The starting design is a 71-residue minibinder that rests two helices against a bacterial DUF1905 domain-containing protein.

Target sequence: MQTFEAVIRDAGHGGAYVEIPAEVLTALGGGARIPVQATFDGVPYRGSVVSMGGCQALGLLKGIRSRLTKSPGDTVTVTVTRDTAERTVEIPPDLAEALDDAGLRAAFERLSYSRRREHVTAVLGAKKPETRTRRIGKTLSLLRDA

Starting design: DLIMTKKQYRDLKKLQFQLKFFSQMIFDDLDQRDEEGPSPEIEAELAFNRKQYAKIKKEYDALMEEIIAGN

Structure prediction before any mutation:
Amino acid sequence: MQTFEAVIRDAGHGGAYVEIPAEVLTALGGGARIPVQATFDGVPYRGSVVSMGGCQALGLLKGIRSRLTKSPGDTVTVTVTRDTAERTVEIPPDLAEALDDAGLRAAFERLSYSRRREHVTAVLGAKKPETRTRRIGKTLSLLRDA
Amino acid sequence: DLIMTKKQYRDLKKLQFQLKFFSQMIFDDLDQRDEEGPSPEIEAELAFNRKQYAKIKKEYDALMEEIIAGN
């Protein structure tokens, strides 16, 4: 568990975030998106640290800011831990094989839980084999996009 | 290769940052709702983040049209 003080930054349009210090990022294990369990002044939040605009940012919900009576410019005590809680989606064997064959298994597993579930549900929902093959291909195509 | 003013470049980078920020907030809200079920708090956060994303997207599209028209 990493703890640090941060100044609340204005994201614009009513959004706010904190920047994650480099030493904390190293302790979290790095990556383009790091799922975390966090606290802001002890208030729990489950979200993601993401690379944006040259910094690593963790969003600070409007509801949490209201509870803390804090706004951009104020300081908050942040705790973060990498969220390793397993939220698995069973991948159908044909989708799994296609992902492996394309070298995209790791890319698929980096998707959020809801995104993985969307792809699996779309494939499972196909009633005809040709539709199922087409939806598998769509998943592969979307994963190749940056 | 698009040519733009320094102000247009700064505005474009800001809008790109904001689109990424609110997009990630929407995905995290969806993940939370999927895990914990709907709640007034989660639905309010999701609605807010989607609304802001749509507004920023309009601003982004308008800026891109302006930039393209100058080229």
């Amino acid at each position: 568990m990493q703890t640090f003080e941060a100044v609340i930054r204005d994201a614009g349009h009513g959004g706010a975030y904190v920047e994650i210090p480099a030493e904390v990022l190293t302790a979290l294990g790095g990556g383009a998106r790091i799922p975390v369990q966090a606290t802001f002044d002890g208030v729990p939040y489950r979200g993601s640290v993401v690379s944006m605009g040259g910094c690593q940012a963790l969003g600070l919900l409007k509801g949490i800011r209201s509870r803390l009576t804090k706004s951009p410019g104020d300081t908050v005590t942040v705790t973060v831990t990498r969220d390793t809680a397993e939220r698995t989606v069973e991948i159908p064997p044909d989708l799994a094989e296609a992902l492996d064959d394309a070298g995209l298994r790791a890319a698929f597993e980096r998707l959020s839980y809801s995104r993985r579930r969307e792809h699996v549900t779309a494939v499972l929902g196909a009633k005809k084999p040709e539709t199922r093959t087409r939806r598998i291909g769509k998943t592969l195509s979307l994963l190749r996009d940056a | 290769d698009l040519i733009m003013t320094k102000k247009q470049y700064r505005d474009l980078k800001k809008l790109q940052f904001q689109l990424k920020f609110f997009s990630q907030m929407i995905f995290d809200d969806l993940d939370q709702r999927d895990e914990e079920g709907p709640s007034p708090e989660i639905e309010a956060e999701l609605a807010f983040n989607r609304k802001q994303y749509a507004k920023i997207k309009k601003e982004y599209d308008a800026l891109m049209e302006e930039i393209i028209a100058g080229n």

The binder's first helix supplies most of the interface. Its Phe17, Phe21, Phe22 and Met25 cover target strands and loops, while Asp28, Asp34 and Glu35 make polar contacts further along. The second helix sets Phe48, Gln52 and Ile56 against the target's His13–Gly14 loop. All structures and outcomes here are a model's predictions, plausible but untested by experiment.

Suppose I introduce leucine in place of the binder's Phe22: what happens to binding? Predicted binding drops sharply. Phe22 lies against the target's His13 and Gly15, where a flat ring probably fits better than a branched side chain. The mutant cannot be placed reliably on the target.

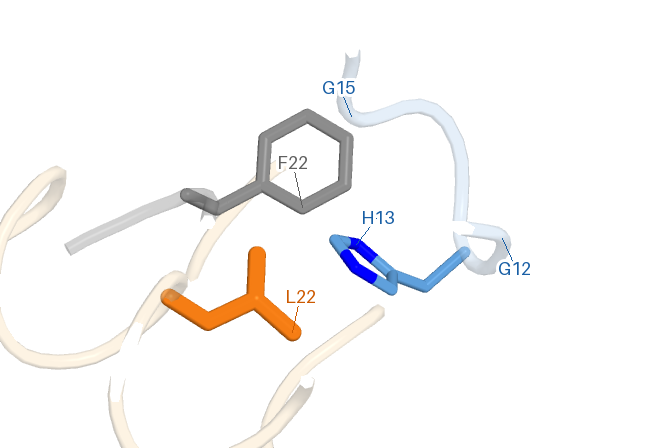
Leucine (orange) in place of Phe22 (gray), with the target's Gly12, His13 and Gly15 in blue. Each close-up shows one of several predicted models, with close polar atoms joined by dashes; a bond that most other predictions lack is treated as absent in the text.

Is binding impaired by isoleucine in place of Phe17? Yes, it is predicted to be. Phe17 nestles among the target's Ala11, Tyr17 and Met52. Isoleucine is also hydrophobic but may be too short to span them, though the mutant's placement is too uncertain to tell.

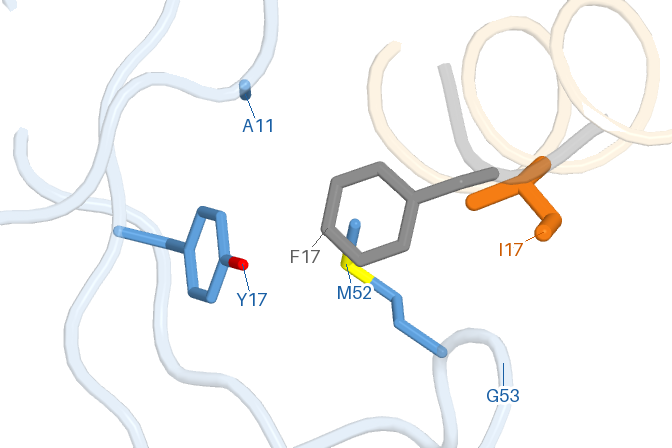
Isoleucine in place of Phe17, near the target's Ala11, Tyr17 and Met52.

Can you tell me if asparagine in place of Ile56 compromises binding? Yes, modelled binding is badly compromised. Ile56 leans on the target's His13, and a polar amide is probably a poor substitute for that nonpolar surface. No dependable bound arrangement emerges.

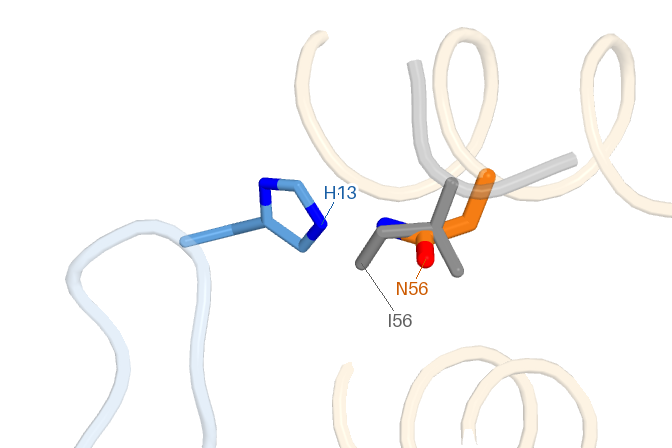
Asparagine in place of Ile56, beside the target's His13.

How does asparagine in place of Phe21 affect binding? It severely erodes predicted binding. Phe21 covers the target's Ala11, Gly15, Ala16, Met52 and Gly59. These mostly small residues leave room for a large hydrophobic group, which asparagine cannot supply, and that may be why the mutant has no clear placement.

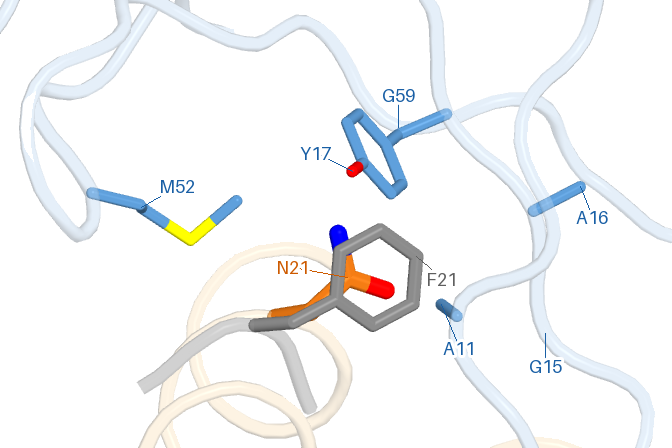
Asparagine in place of Phe21, with the target's Ala11, Gly15, Ala16, Met52 and Gly59.

If tyrosine in place of Gln52 were the only change, would binding remain the same? No, it is expected to decrease. Gln52 sits against the target's His13, and a bulky ring might crowd that loop, although the mutant's contacts are uncertain.

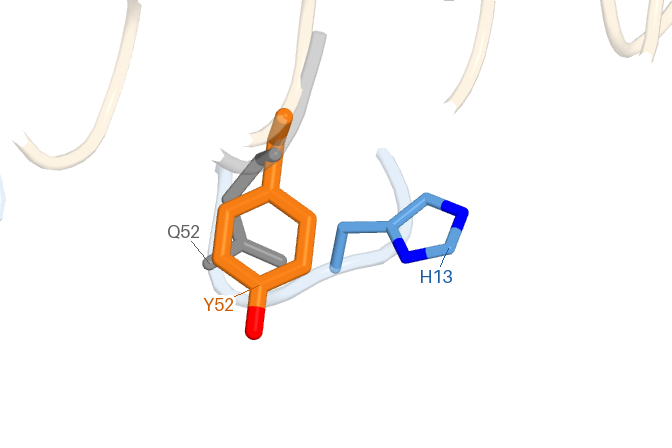
Tyrosine in place of Gln52, next to the target's His13.

Should I prioritize threonine in place of Asp28? There is no particular reason to, as predicted binding is about the same. Asp28 touches the target's Gly47 and hydrogen-bonds to the backbone and side chain of Ser48. Threonine rests on the target's Tyr45 instead, perhaps offsetting those bonds, and the binder's Gln24 loses touch with Ser48. The starting design remains the best design so far.

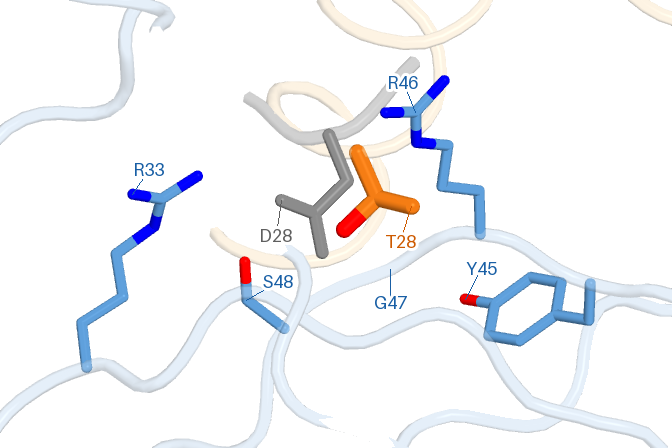
Threonine in place of Asp28, with the target's Tyr45, Gly47 and Ser48.

What happens to binding if I introduce aspartate in place of Phe27? Predicted binding increases. Phe27 has no lasting contact with the target, whereas aspartate forms a salt bridge with its Arg115, suggesting that a negative charge suits this spot. The binder's Phe21, Leu30 and Asp31 also gain contacts with the target's Tyr17, Ser114 and Tyr113, respectively, while Gln24 leaves the target's Ser48. Asp27 is carried forward.

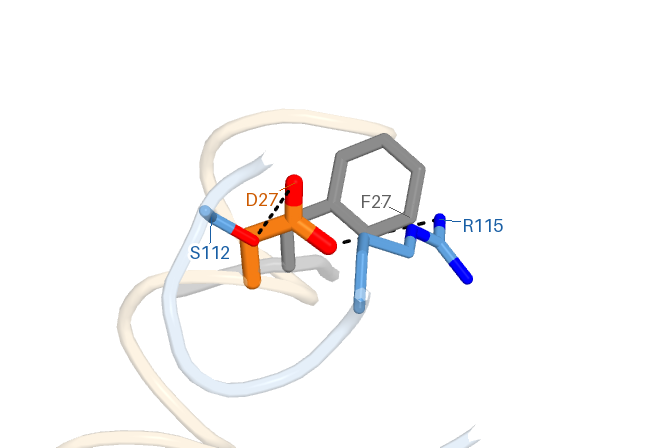
Aspartate in place of Phe27, near the target's Ser112 and Arg115.

Is binding impaired by glutamate in place of Asp31? Yes, it is computed to be weaker than in the best design so far. Asp31 forms salt bridges with the target's Arg33 and Arg87, touches Tyr113 and hydrogen-bonds to Ser114. Glutamate has only the Arg87 bridge and a bond from its own backbone to Ser114, so it seems too long for this network. The binder's Asp28 also trades a hydrogen bond to the target's Ser48 for one to Tyr45.

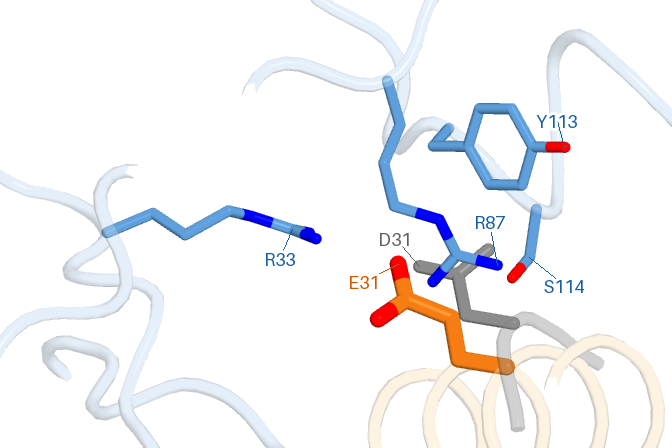
Glutamate in place of Asp31, with the target's Arg33, Arg87, Tyr113 and Ser114.

Can you tell me if isoleucine in place of Phe21 compromises binding? Yes, predicted binding suffers. The ring here contacts the target's Ala11, Gly15, Ala16, Tyr17 and Met52, while isoleucine only grazes Ala11, Tyr17, Val50 and Ala57. The binder's Phe17, Lys20 and Gln24 pick up contacts, but apparently not enough to make up for an underfilled site.

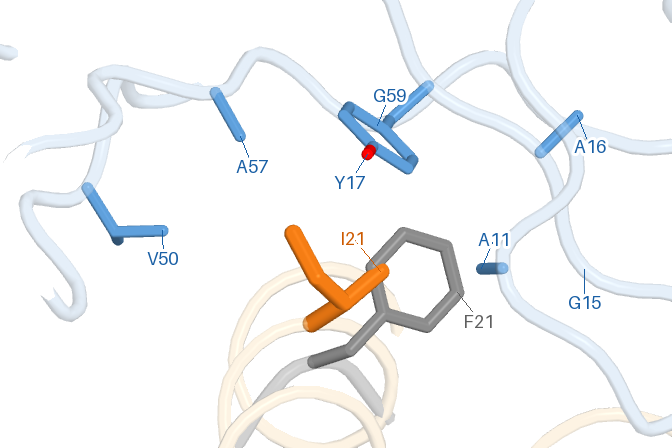
Isoleucine in place of Phe21, near the target's Ala11, Tyr17, Val50 and Ala57.

Briefly, how does leucine in place of Phe22 affect binding now that Asp27 is present? It again erodes modelled binding severely and leaves no trustworthy placement. Asp27 evidently cannot compensate for losing the ring against the target's His13 and Gly15.

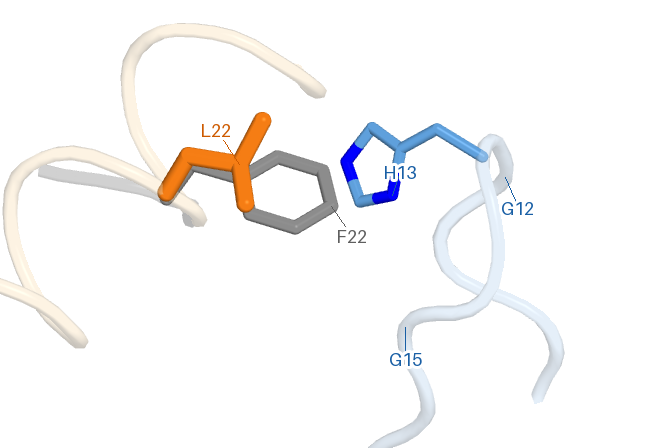
Leucine in place of Phe22, beside the target's Gly12, His13 and Gly15.

If valine in place of Ile56 were the only difference from the best design so far, would binding remain the same? No, it is predicted to increase. Both side chains rest on the target's His13, and the binder's Phe21 loses its contact with the target's Tyr17, so the contacts do not explain the gain. Unlike asparagine, valine keeps the position nonpolar. Val56 is carried forward with Asp27.

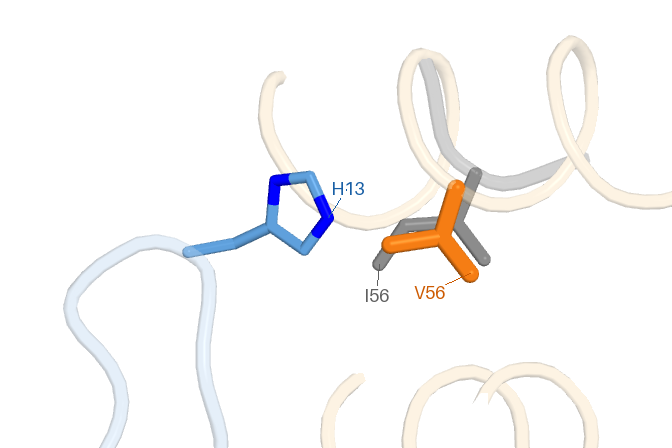
Valine in place of Ile56, with the target's His13.

Should I prioritize leucine in place of Glu59 when choosing binders to make? Not especially, since computed binding is essentially unchanged. Both side chains merely brush the target's His13, so leucine probably buries little extra surface. Glu59 stays.

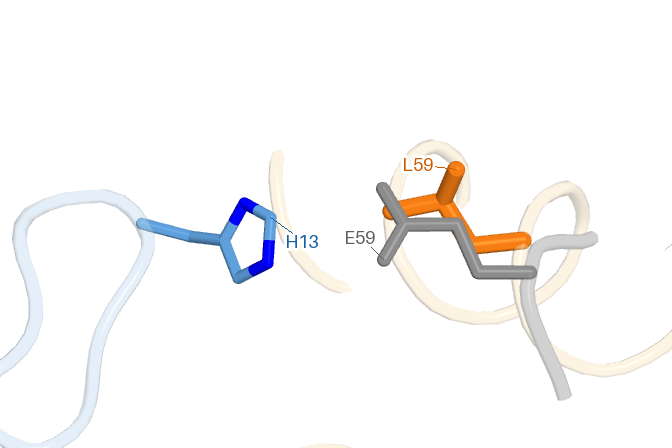
Leucine in place of Glu59, near the target's His13.

Suppose I introduce leucine in place of Asp29: what happens to binding? Predicted binding increases greatly. Aspartate hardly reaches the target's Leu61, whereas leucine settles against it, and the binder's Gln24 regains the target's Ser48. The likely benefit is that a hydrophobic target side chain now has a hydrophobic partner instead of a charge. Leu29 joins Asp27 and Val56 in the best design so far.

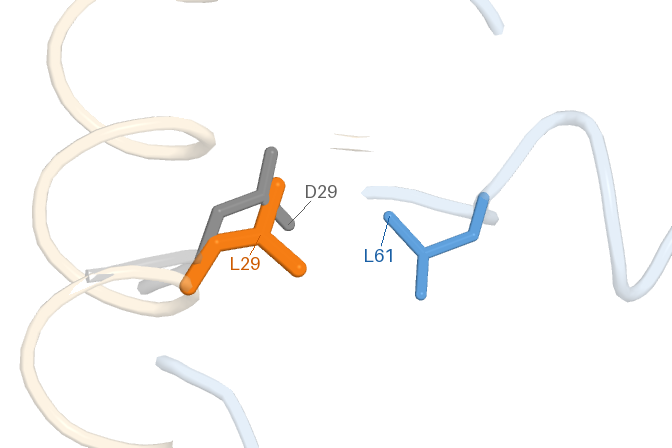
Leucine in place of Asp29, beside the target's Leu61.

Is binding impaired by glutamine in place of Glu59? No, it is predicted to be roughly preserved. Glu59 now hydrogen-bonds to the target's His13, which glutamine only skims, and the binder's Lys55 loses its contact with that histidine too. These interactions appear to matter little, and the change is not kept.

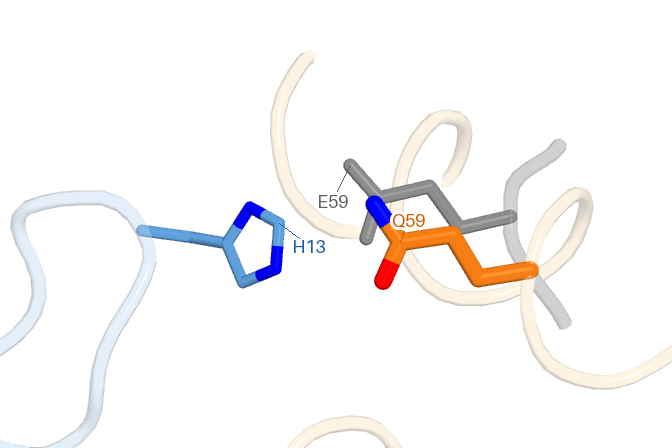
Glutamine in place of Glu59, next to the target's His13.

Can you tell me if alanine in place of Leu30 compromises binding? No, modelled binding is about the same. Leu30 has no persistent target contact in this design, so there is probably little to lose. Alanine lightly touches the target's Ser114, and nearby contacts shift, including a new hydrogen bond from the binder's Ser23 to the target's Arg115. Leu30 stays.

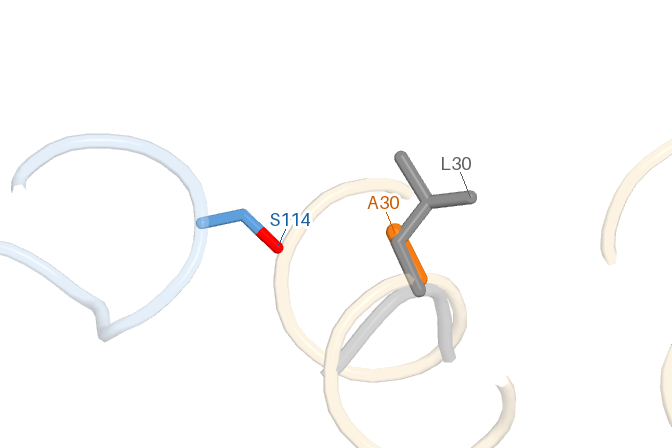
Alanine in place of Leu30, with the target's Ser114.

In short, how does tyrosine in place of Asp34 affect binding? It leaves predicted binding much as it is. Asp34 forms a salt bridge with the target's Arg117. Tyrosine hydrogen-bonds to that arginine and lies against it and the target's Arg87 and Tyr113, while the binder's Gln24 slips off the target's Ser48. The trade seems even, and Asp34 is retained.

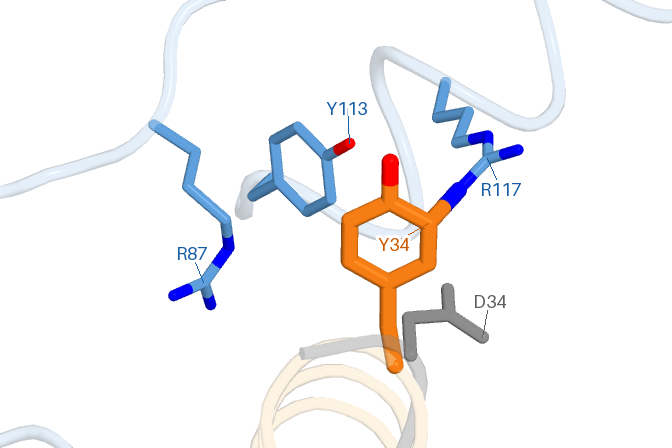
Tyrosine in place of Asp34, near the target's Arg87, Tyr113 and Arg117.

If glutamine in place of Glu35 were the only change, would binding remain the same? Yes, it is expected to stay about level. Glu35 forms salt bridges with the target's Arg46 and Arg87. Neutral glutamine hydrogen-bonds to the first and still touches the second, which may be enough. The change is not kept.

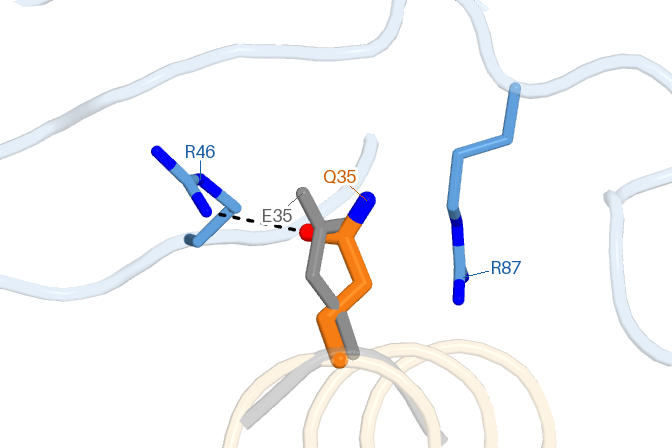
Glutamine in place of Glu35, with the target's Arg46 and Arg87.

Which design comes out best overall? It has aspartate in place of Phe27, leucine in place of Asp29 and valine in place of Ile56. Its modelled interface is confident, and it is predicted to bind far better than the starting design.

Final design: DLIMTKKQYRDLKKLQFQLKFFSQMIDDLLDQRDEEGPSPEIEAELAFNRKQYAKVKKEYDALMEEIIAGN

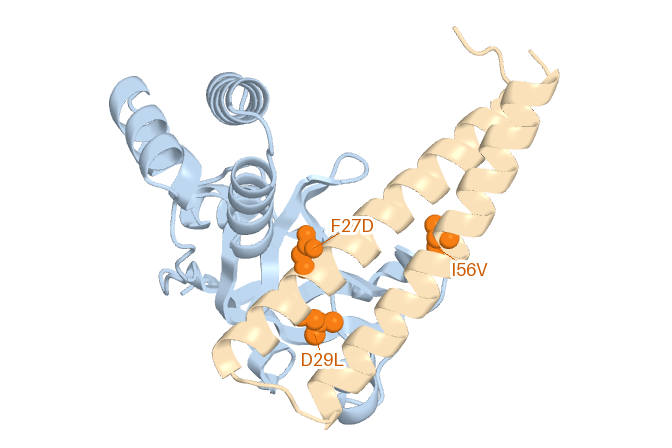
The final complex, with the target pale blue, the binder pale orange and the changed side chains Asp27, Leu29 and Val56 as orange spheres.

What does this target want from a binder? The predictions favor a hydrophobic center, with phenylalanines at binder positions 17, 21 and 22 over the target's surface around Ala11, Gly15 and Met52, and with Met25 and Leu29 against the target's Leu61. Beside the target's His13, they favor glutamine over tyrosine at binder position 52 and a small nonpolar residue at 56, where valine does best of those tried.

Toward the target's arginines, the predictions favor aspartate at binder positions 27 and 31, although the Asp27 salt bridge is not among the final design's contacts and may not fully explain its benefit. Binder positions 28, 30, 34, 35 and 59 tolerate the changes tried without gaining from them. The changes to avoid, by these predictions, are swapping the three central rings for smaller side chains, putting a polar amide at 56, lengthening Asp31 and returning an acidic residue to position 29.